# Side-chain requirements for a nanobody against a MarR family regulator

The site considered here, on a MarR family transcriptional regulator from Cytophagales, mixes aromatic and aliphatic side chains with charged residues and exposed backbone. A binder must cover the nonpolar surface while compensating any polar group that it deprives of water. The binder in this case is a nanobody of 118 residues. All structures and outcomes are computed, and none has been tested by experiment.

Target sequence: MTEQEFTILDELYFLTSYQDLSEAVGLEEAALLNSLKSLLEKKWIRCYKEADQELPYEDTDLEKDYARYYYLASKEGLLKHNQQ

Starting nanobody: QVQLQESGGGLVQAGGSLRLSCAASAANIRLDVVGWYRQAPGKERAAAAAALGDDPIRAADSVKGRFTISRDNAKNTVYLQMNSLKPEDTAVYYCAARSFEYRSSDYWGQGTQVTVSS

Predicted starting complex, target first:
């Protein structure tokens, strides 16, 4: 787990909009997007179009829509986060 | 459907203590992640403390050593023990909870005001 990934997971205990996440972590947009891709690929976070509508990673269009999504740490992500 | 209700807020002198309680209304729902967030006037809501199961996993640097999150599973209640309170701790405190077993989103309480006078 990278330090950037750890910082992101720290903000995703509960469902969080991209805007709120971006403000909380203070990462450059490209770095944040790359970390979100990595976290989704690892299944350490989940992606939501709406609060009750999870999107599997395969159904996301992160390059275009990342700022319209909501993010939430998965059980696996929180377990990895807590091991640090 | 889980309903969360905070209690225990109020006015307290600096250096004092308060214990916040958060009662969950739903029976048989496991609360896998619990947390306390606070929002001071003119500021964004920020995490104060969180736990995964019974294990504390987060405390803001400004509250470390002073605030302790805990829970009583028999009463389905989450607590925040706040010691050595400072005027900077003045905020609305919100309880939040999450279950890994359900697709539903997070559960949030309505908030309880804590005011610390100097």
């Amino acid at each position: 787990m990278t330090e950037q990934e750890f910082t992101i997971l720290d903000e995703l205990y509960f469902l969080t909009s991209y805007q709120d996440l971006s403000e909380a972590v203070g990462l450059e947009e490209a770095a944040l997007l790359n970390s979100l891709k990595s976290l989704l690929e690892k299944k350490w976070i989940r992606c939501y179009k709406e609060a009750d509508q999870e999107l599997p990673y395969e159904d996301t269009d992160l390059e275009k829509d990342y700022a319209r999504y909501y993010y939430l740490a998965s059980k696996e992500g929180l377990l990895k986060h807590n091991q640090q | 459907q889980v309903q969360l209700q905070e209690s225990g807020g109020g006015l307290v002198q600096a250096g004092g203590s308060l214990r916040l309680s958060c009662a969950a209304s739903a029976a048989n729902i496991r609360l896998d992640v619990v947390g306390w967030y606070r929002q001071a006037p003119g500021k964004e809501r920020a995490a104060a403390a969180a736990a995964l199961g019974d294990d504390p996993i987060r405390a803001a640097d400004s509250v470390k050593g002073r605030f302790t999150i805990s829970r009583d599973n028999a009463k389905n209640t989450v607590y925040l023990q706040m010691n050595s309170l400072k005027p900077e701790d003045t905020a609305v405190y919100y309880c939040a909870a999450r279950s890994f077993e359900y697709r539903s989103s997070d559960y949030w309480g309505q908030g309880t005001q804590v005011t610390v006078s100097s």

Numbering is sequential along each chain and follows no antibody scheme. In the starting model, target loop residue F14 is surrounded by binder V33, Y37, A96, R98, D106 and W108, while its neighbour Y13 meets A50, I57 and R58 of the binder's CDR2. Each mutant is made from, and compared with, the best design so far, called the reference.

(1) The S105H mutant is predicted to bind the target more tightly than the starting design. The serine, in CDR3, only grazes target A51, and the histidine has no lasting partner. Elsewhere, binder L52 comes to rest against target L78, and binder R98 is no longer close to the like charge of target R46. Any benefit therefore seems indirect, perhaps through better packing and less repulsion. This mutant becomes the reference.

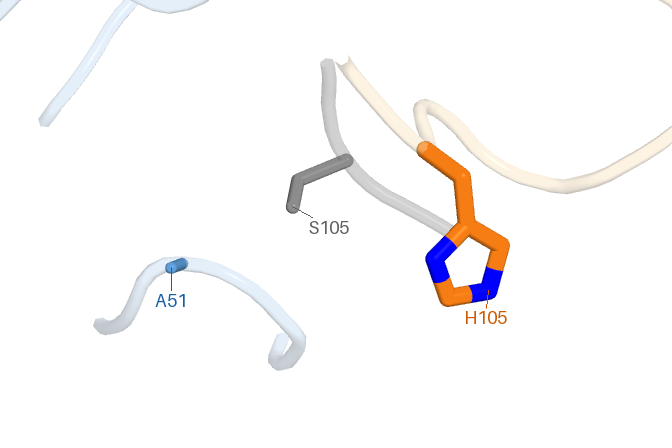
S105H beside target A51, with the old side chain in gray, the new one in orange and the target in blue. The close-ups each come from a single predicted structure, whose polar contacts are dashed; the discussion ignores those that don't recur across predictions.

(2) Binding is next modelled for V33A, which hurts it severely. The CDR1 valine lies against target F14, whereas alanine scarcely reaches the ring, and binder R58 also loses its packing with target Y13. The branched side chain probably fills space that a methyl group leaves empty. V33 is retained.

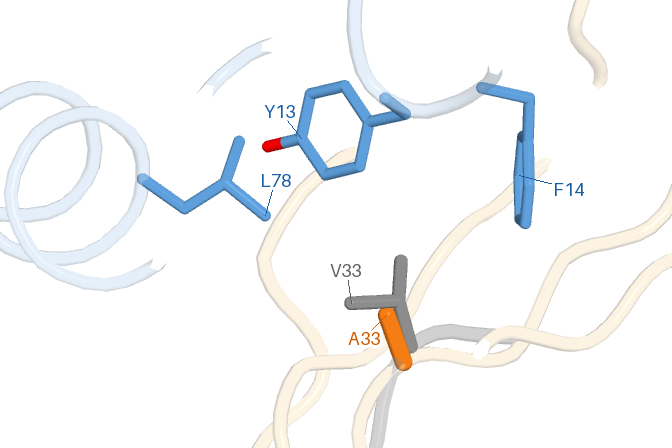
V33A with target Y13, F14 and L78.

(3) G35R/R58P/R98K is expected to weaken the complex greatly. In the reference, G35 of CDR1 just brushes target F14, and R58 forms salt bridges with target D10 and E11. R98 of CDR3 hydrogen-bonds to the backbone of target Y13 and A73 while lying along F14 and L72. The mutant cannot be placed reliably, so its contacts are unknown. Proline removes a charge and lysine lacks arginine's broad array of hydrogen-bond donors, but no single mutation can be blamed. The reference stands.

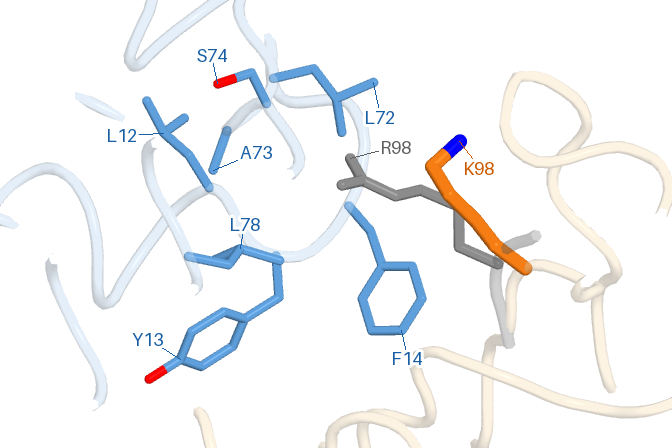
R98K, overlaid on the reference pose, with target Y13, F14, L72 and A73.

(4) When introduced into CDR3, F100R/S104N sharply impairs predicted binding. Binder F100 had covered target K75 and L78, and S104 had hydrogen-bonded to target Y48. No dependable arrangement emerges for the mutant. An arginine beside K75 could replace nonpolar contact with repulsion, although the asparagine may also contribute. Neither mutation is kept.

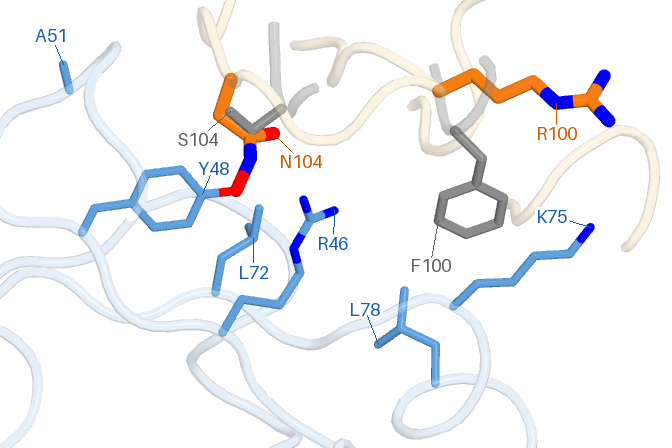
F100R and S104N with target R46, Y48, K75 and L78.

(5) For G35R/L52F/D106V, the model returns essentially unaltered binding, in a shifted pose. Binder R35 forms a salt bridge with target D10, hydrogen-bonds to its backbone and lies against Y13 and F14. F52 keeps the leucine's contacts with target L78 and L79 and adds N82. V106 still meets target F14 but cannot make the aspartate's hydrogen bond to the L15 backbone. Binder V33 gains target Y13 and L78, while I57 leaves Y13 and R58 loses its salt bridges. Gains and losses plausibly cancel, with R35 taking over at D10. The reference is unchanged.

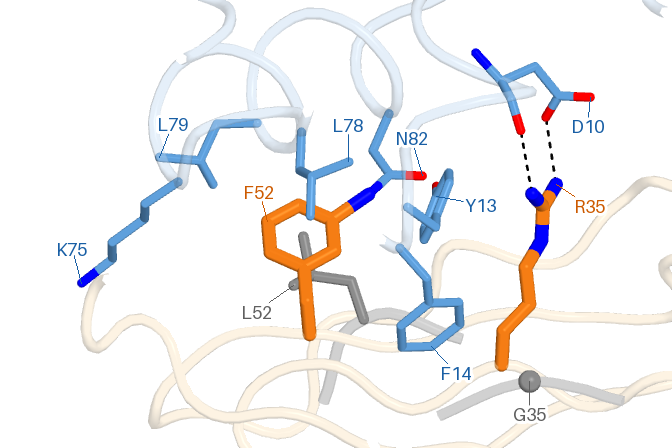
G35R and L52F with target D10, Y13, F14, L78, L79 and N82.

(6) The R58Y/Y102R/D106N mutant is predicted to bind far less tightly than the reference, and its position on the target is uncertain. It gives up the charge that paired with target D10 and E11, and alters the aspartate that bonded to the target L15 backbone. Binder Y102, in CDR3, had no persistent contact to lose. The missing salt bridges are a reasonable suspect, but the effects are not separated, and the mutant is discarded.

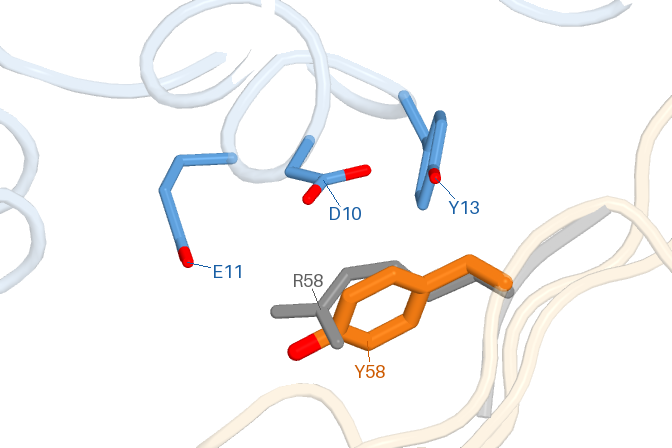
R58Y, overlaid on the reference pose, with target D10, E11 and Y13.

(7) Binding is computed for R58L alone, which hurts it. Leucine preserves the arginine's packing against target D10 and Y13, but cannot form its salt bridges with D10 and E11. Since the packing survives, the result suggests that positive charge itself matters beside this acidic patch. R58 stays.

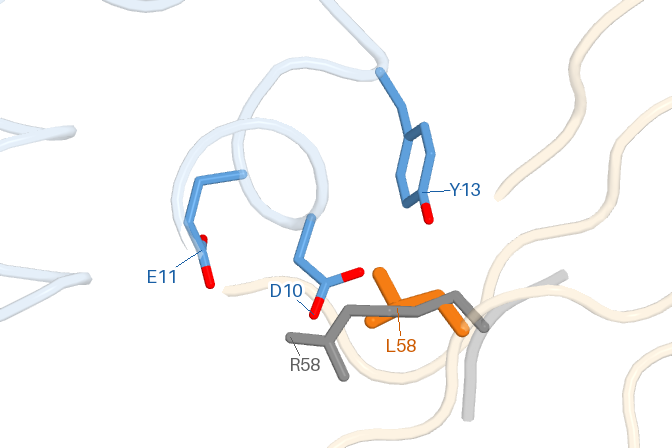
R58L with target D10, E11 and Y13.

(8) L52V/I57V is expected to strengthen the complex. Both CDR2 side chains become smaller: position 52 keeps target L78 and exchanges L79 for Y13, while position 57 withdraws from target Y13 and N82. Binder V33 now also reaches Y13 and L78, although R58 loses its bridge to target E11 and F100 its contact with L78. The shorter residues may let V33 and V52 settle together against the same nonpolar patch. Neither mutation can be credited alone, and both enter the reference.

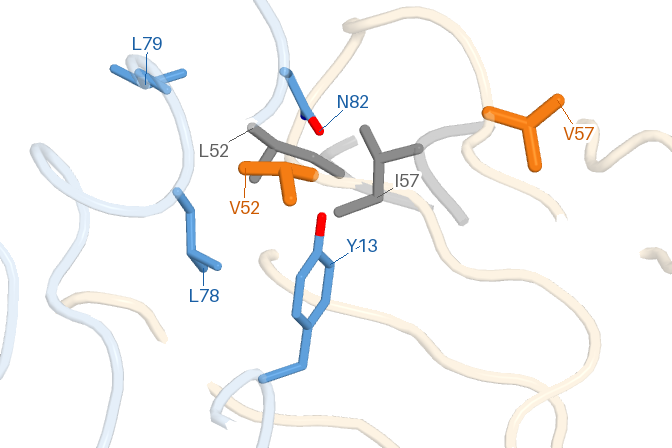
L52V and I57V with target Y13, L78, L79 and N82.

(9) Introduced into this new reference, R98V/H105S impairs modelled binding. Valine still touches target F14, but loses L72 and the arginine's hydrogen bonds to the Y13 and A73 backbone. The restored serine meets target L15 and Y48 and bonds to the A51 backbone. Other contacts rearrange: binder R58 regains target E11, F100 regains L78 and R103 makes a backbone hydrogen bond with R46, while V33 and V52 leave L78 and A50 leaves Y13. Losing the R98 hydrogen bonds is a likely cost, though the mutant also reverses an earlier favorable mutation. It is not carried forward.

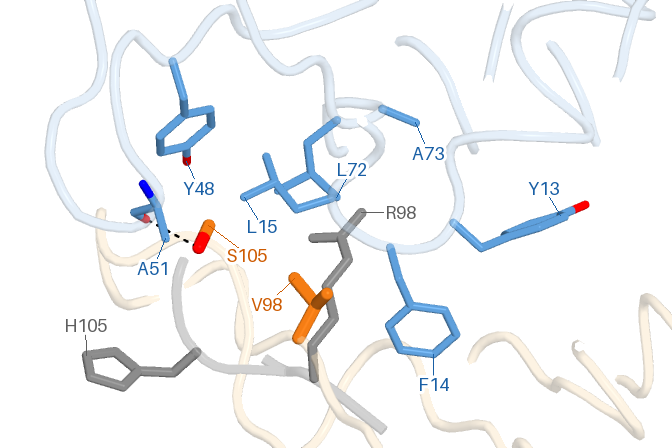
R98V and H105S with target Y13, F14, L15, Y48, A51, L72 and A73.

(10) Binding is evaluated for D55F/A96M, which greatly reduces it in the prediction. Binder D55, in CDR2, has no stable partner in the reference, whereas A96 of CDR3 sits directly against target F14. Methionine could crowd the space that receives this ring, but without a credible model of the complex, an effect of the new phenylalanine is also possible. Both original residues remain.

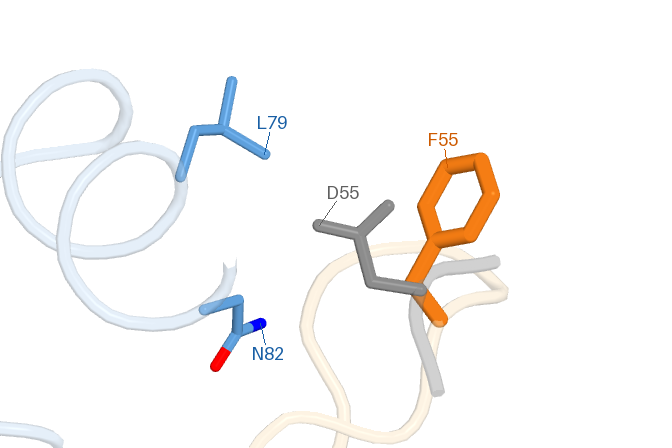
D55F, overlaid on the reference pose, with target L79 and N82.

(11) For V34K/R103K/S104F, the model indicates strongly impaired binding and no well-defined complex. The replaced residues make little contact: binder V34 skims target F14, S104 skims target A51 and D52, and R103 has no consistent partner. Lost contacts thus do not explain the result. A lysine at position 34 might disturb the nanobody's own packing, but this is conjecture. The reference is kept.

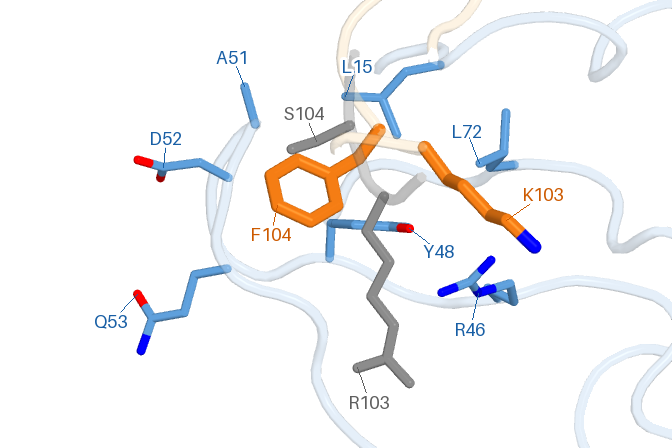
R103K and S104F, overlaid on the reference pose, with target R46, Y48, A51 and D52.

(12) The V33Y/R98K/F100Y mutant is predicted to bind much less tightly than the reference. Binder V33 had fitted against target Y13 and L78, R98 had bonded to the target backbone, and F100 had rested on target K75. The new contacts cannot be assigned with confidence. Tyrosine may be too large for position 33, and lysine may replace arginine poorly, but R98K again appears only alongside other mutations. None is adopted.

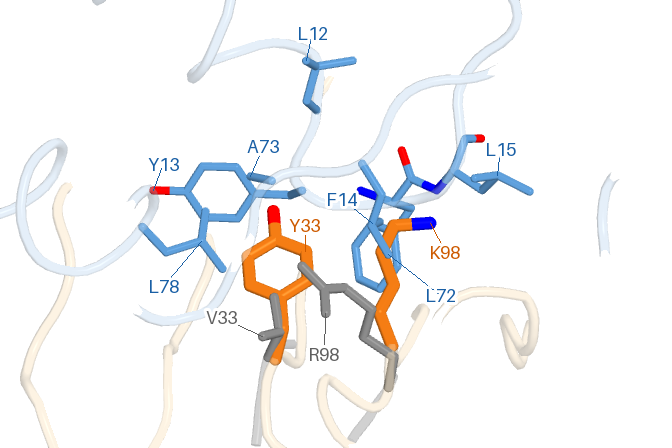
V33Y and R98K, overlaid on the reference pose, with target Y13, F14, L72, A73 and L78.

(13) Binding is modelled for E101D/Y102R/H105S, which helps it. None of these CDR3 positions steadily engages the target in the reference. Now D101 makes a backbone hydrogen bond with target R46, and R102 lies across target L15 and L72 while bonding to the A51 backbone; S105 remains free. Arginine suits such a surface because it combines an aliphatic stem with a polar tip. The new contacts suggest that positions 101 and 102 supply the gain, though neither is isolated, and Y102R was also present in mutant 6 with different partners. All three mutations pass into the reference.

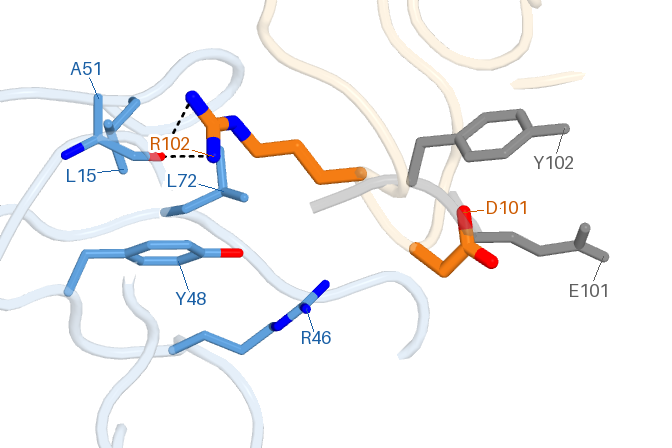
E101D and Y102R with target L15, R46, Y48, A51 and L72.

(14) A50G is expected to leave the stability of the complex about unchanged. Removing this CDR2 methyl group nearly abolishes the residue's contact with target Y13. Binder R58, however, leaves target H81, packs against D10 and Y13 and hydrogen-bonds to the D10 backbone, which may compensate. The reference keeps A50.

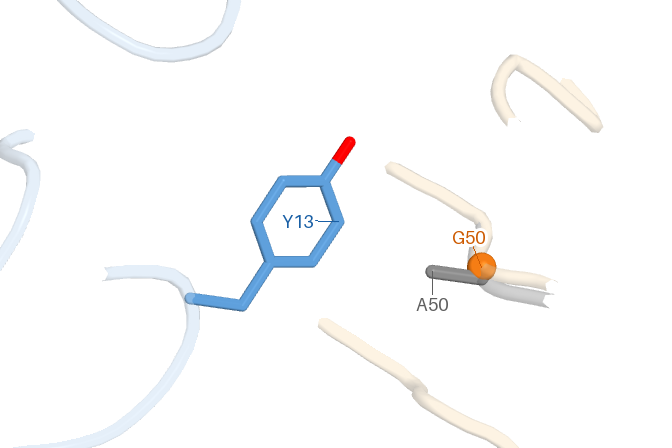
A50G with target Y13.

(15) When introduced alone, R58F severely impairs predicted binding. In the current reference, the arginine lies against target F6, H81 and N82 and forms a salt bridge with D10. The mutant yields no trustworthy pose. As with leucine, the charge is lost, and a rigid ring may additionally fit poorly where a flexible chain is accommodated. R58 is again retained.

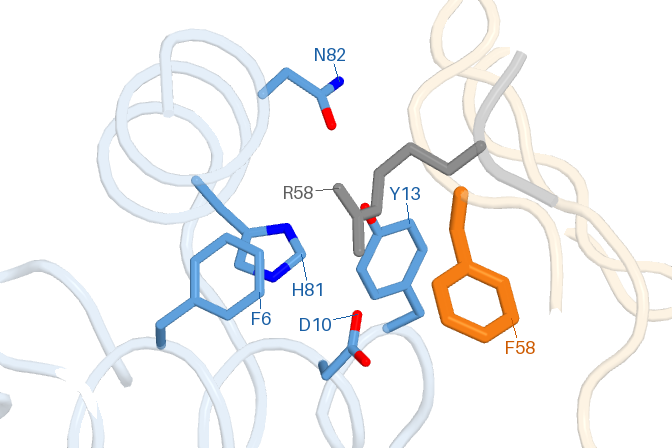
R58F, overlaid on the reference pose, with target F6, D10, Y13, H81 and N82.

(16) For D55F/R98I/R102N, the model gives greatly impaired binding, with the binder's placement unresolved. Each replaced residue makes a polar contact in the reference: D55 with target N82, R98 with the backbone of target Y13 and A73, and R102 with that of target A51. Phenylalanine and isoleucine side chains cannot form such hydrogen bonds, and asparagine has a much shorter reach than arginine. Any of these changes could contribute, and the mutant is set aside.

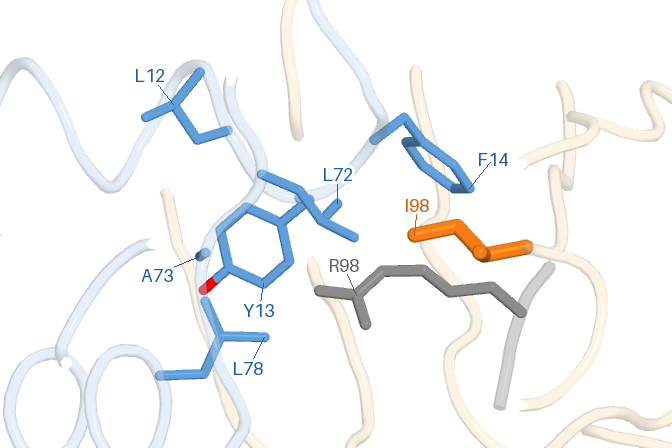
R98I with target Y13, F14, L72 and A73.

The best design overall is mutant 13. It differs from the start by L52V/I57V/E101D/Y102R, position 105 having returned to serine. Its interface is modelled with confidence, and its predicted binding is far better than that of the starting nanobody.

Final sequence: QVQLQESGGGLVQAGGSLRLSCAASAANIRLDVVGWYRQAPGKERAAAAAAVGDDPVRAADSVKGRFTISRDNAKNTVYLQMNSLKPEDTAVYYCAARSFDRRSSDYWGQGTQVTVSS

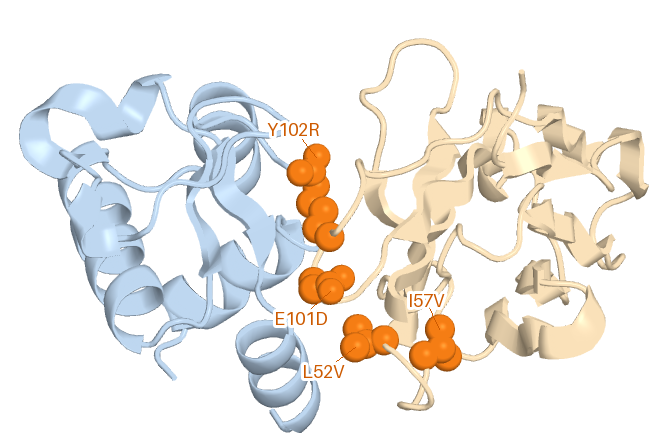
The whole final complex, with the target in pale blue, the binder in pale orange and the side chains that differ from the start as orange spheres.

The predictions favor a binder that closely encloses target F14, using V33, Y37, A96, R98, D106 and W108, and that covers target Y13 and L78 with compact aliphatic residues. Valine serves well at binder position 33, where alanine appears too small, and at position 52 when paired with V57. Position 50 tolerates either alanine or glycine.

Around this nonpolar centre, the models favor arginines in distinct roles. Binder R58 supplies a positive charge to target D10, R98 bonds to the backbone of target Y13 and A73, and R102, introduced with D101, extends the interface to target L15, A51 and L72. The case for R58 rests on single mutations, whereas those for R98, R102 and a phenylalanine at position 100 rest on combinations. The clearest changes to avoid are shrinking V33 and replacing R58 with a hydrophobic residue. More tentatively, the predictions also disfavor replacing R98, adding bulk at position 33 or 96, and placing a positive charge at position 100 beside target K75.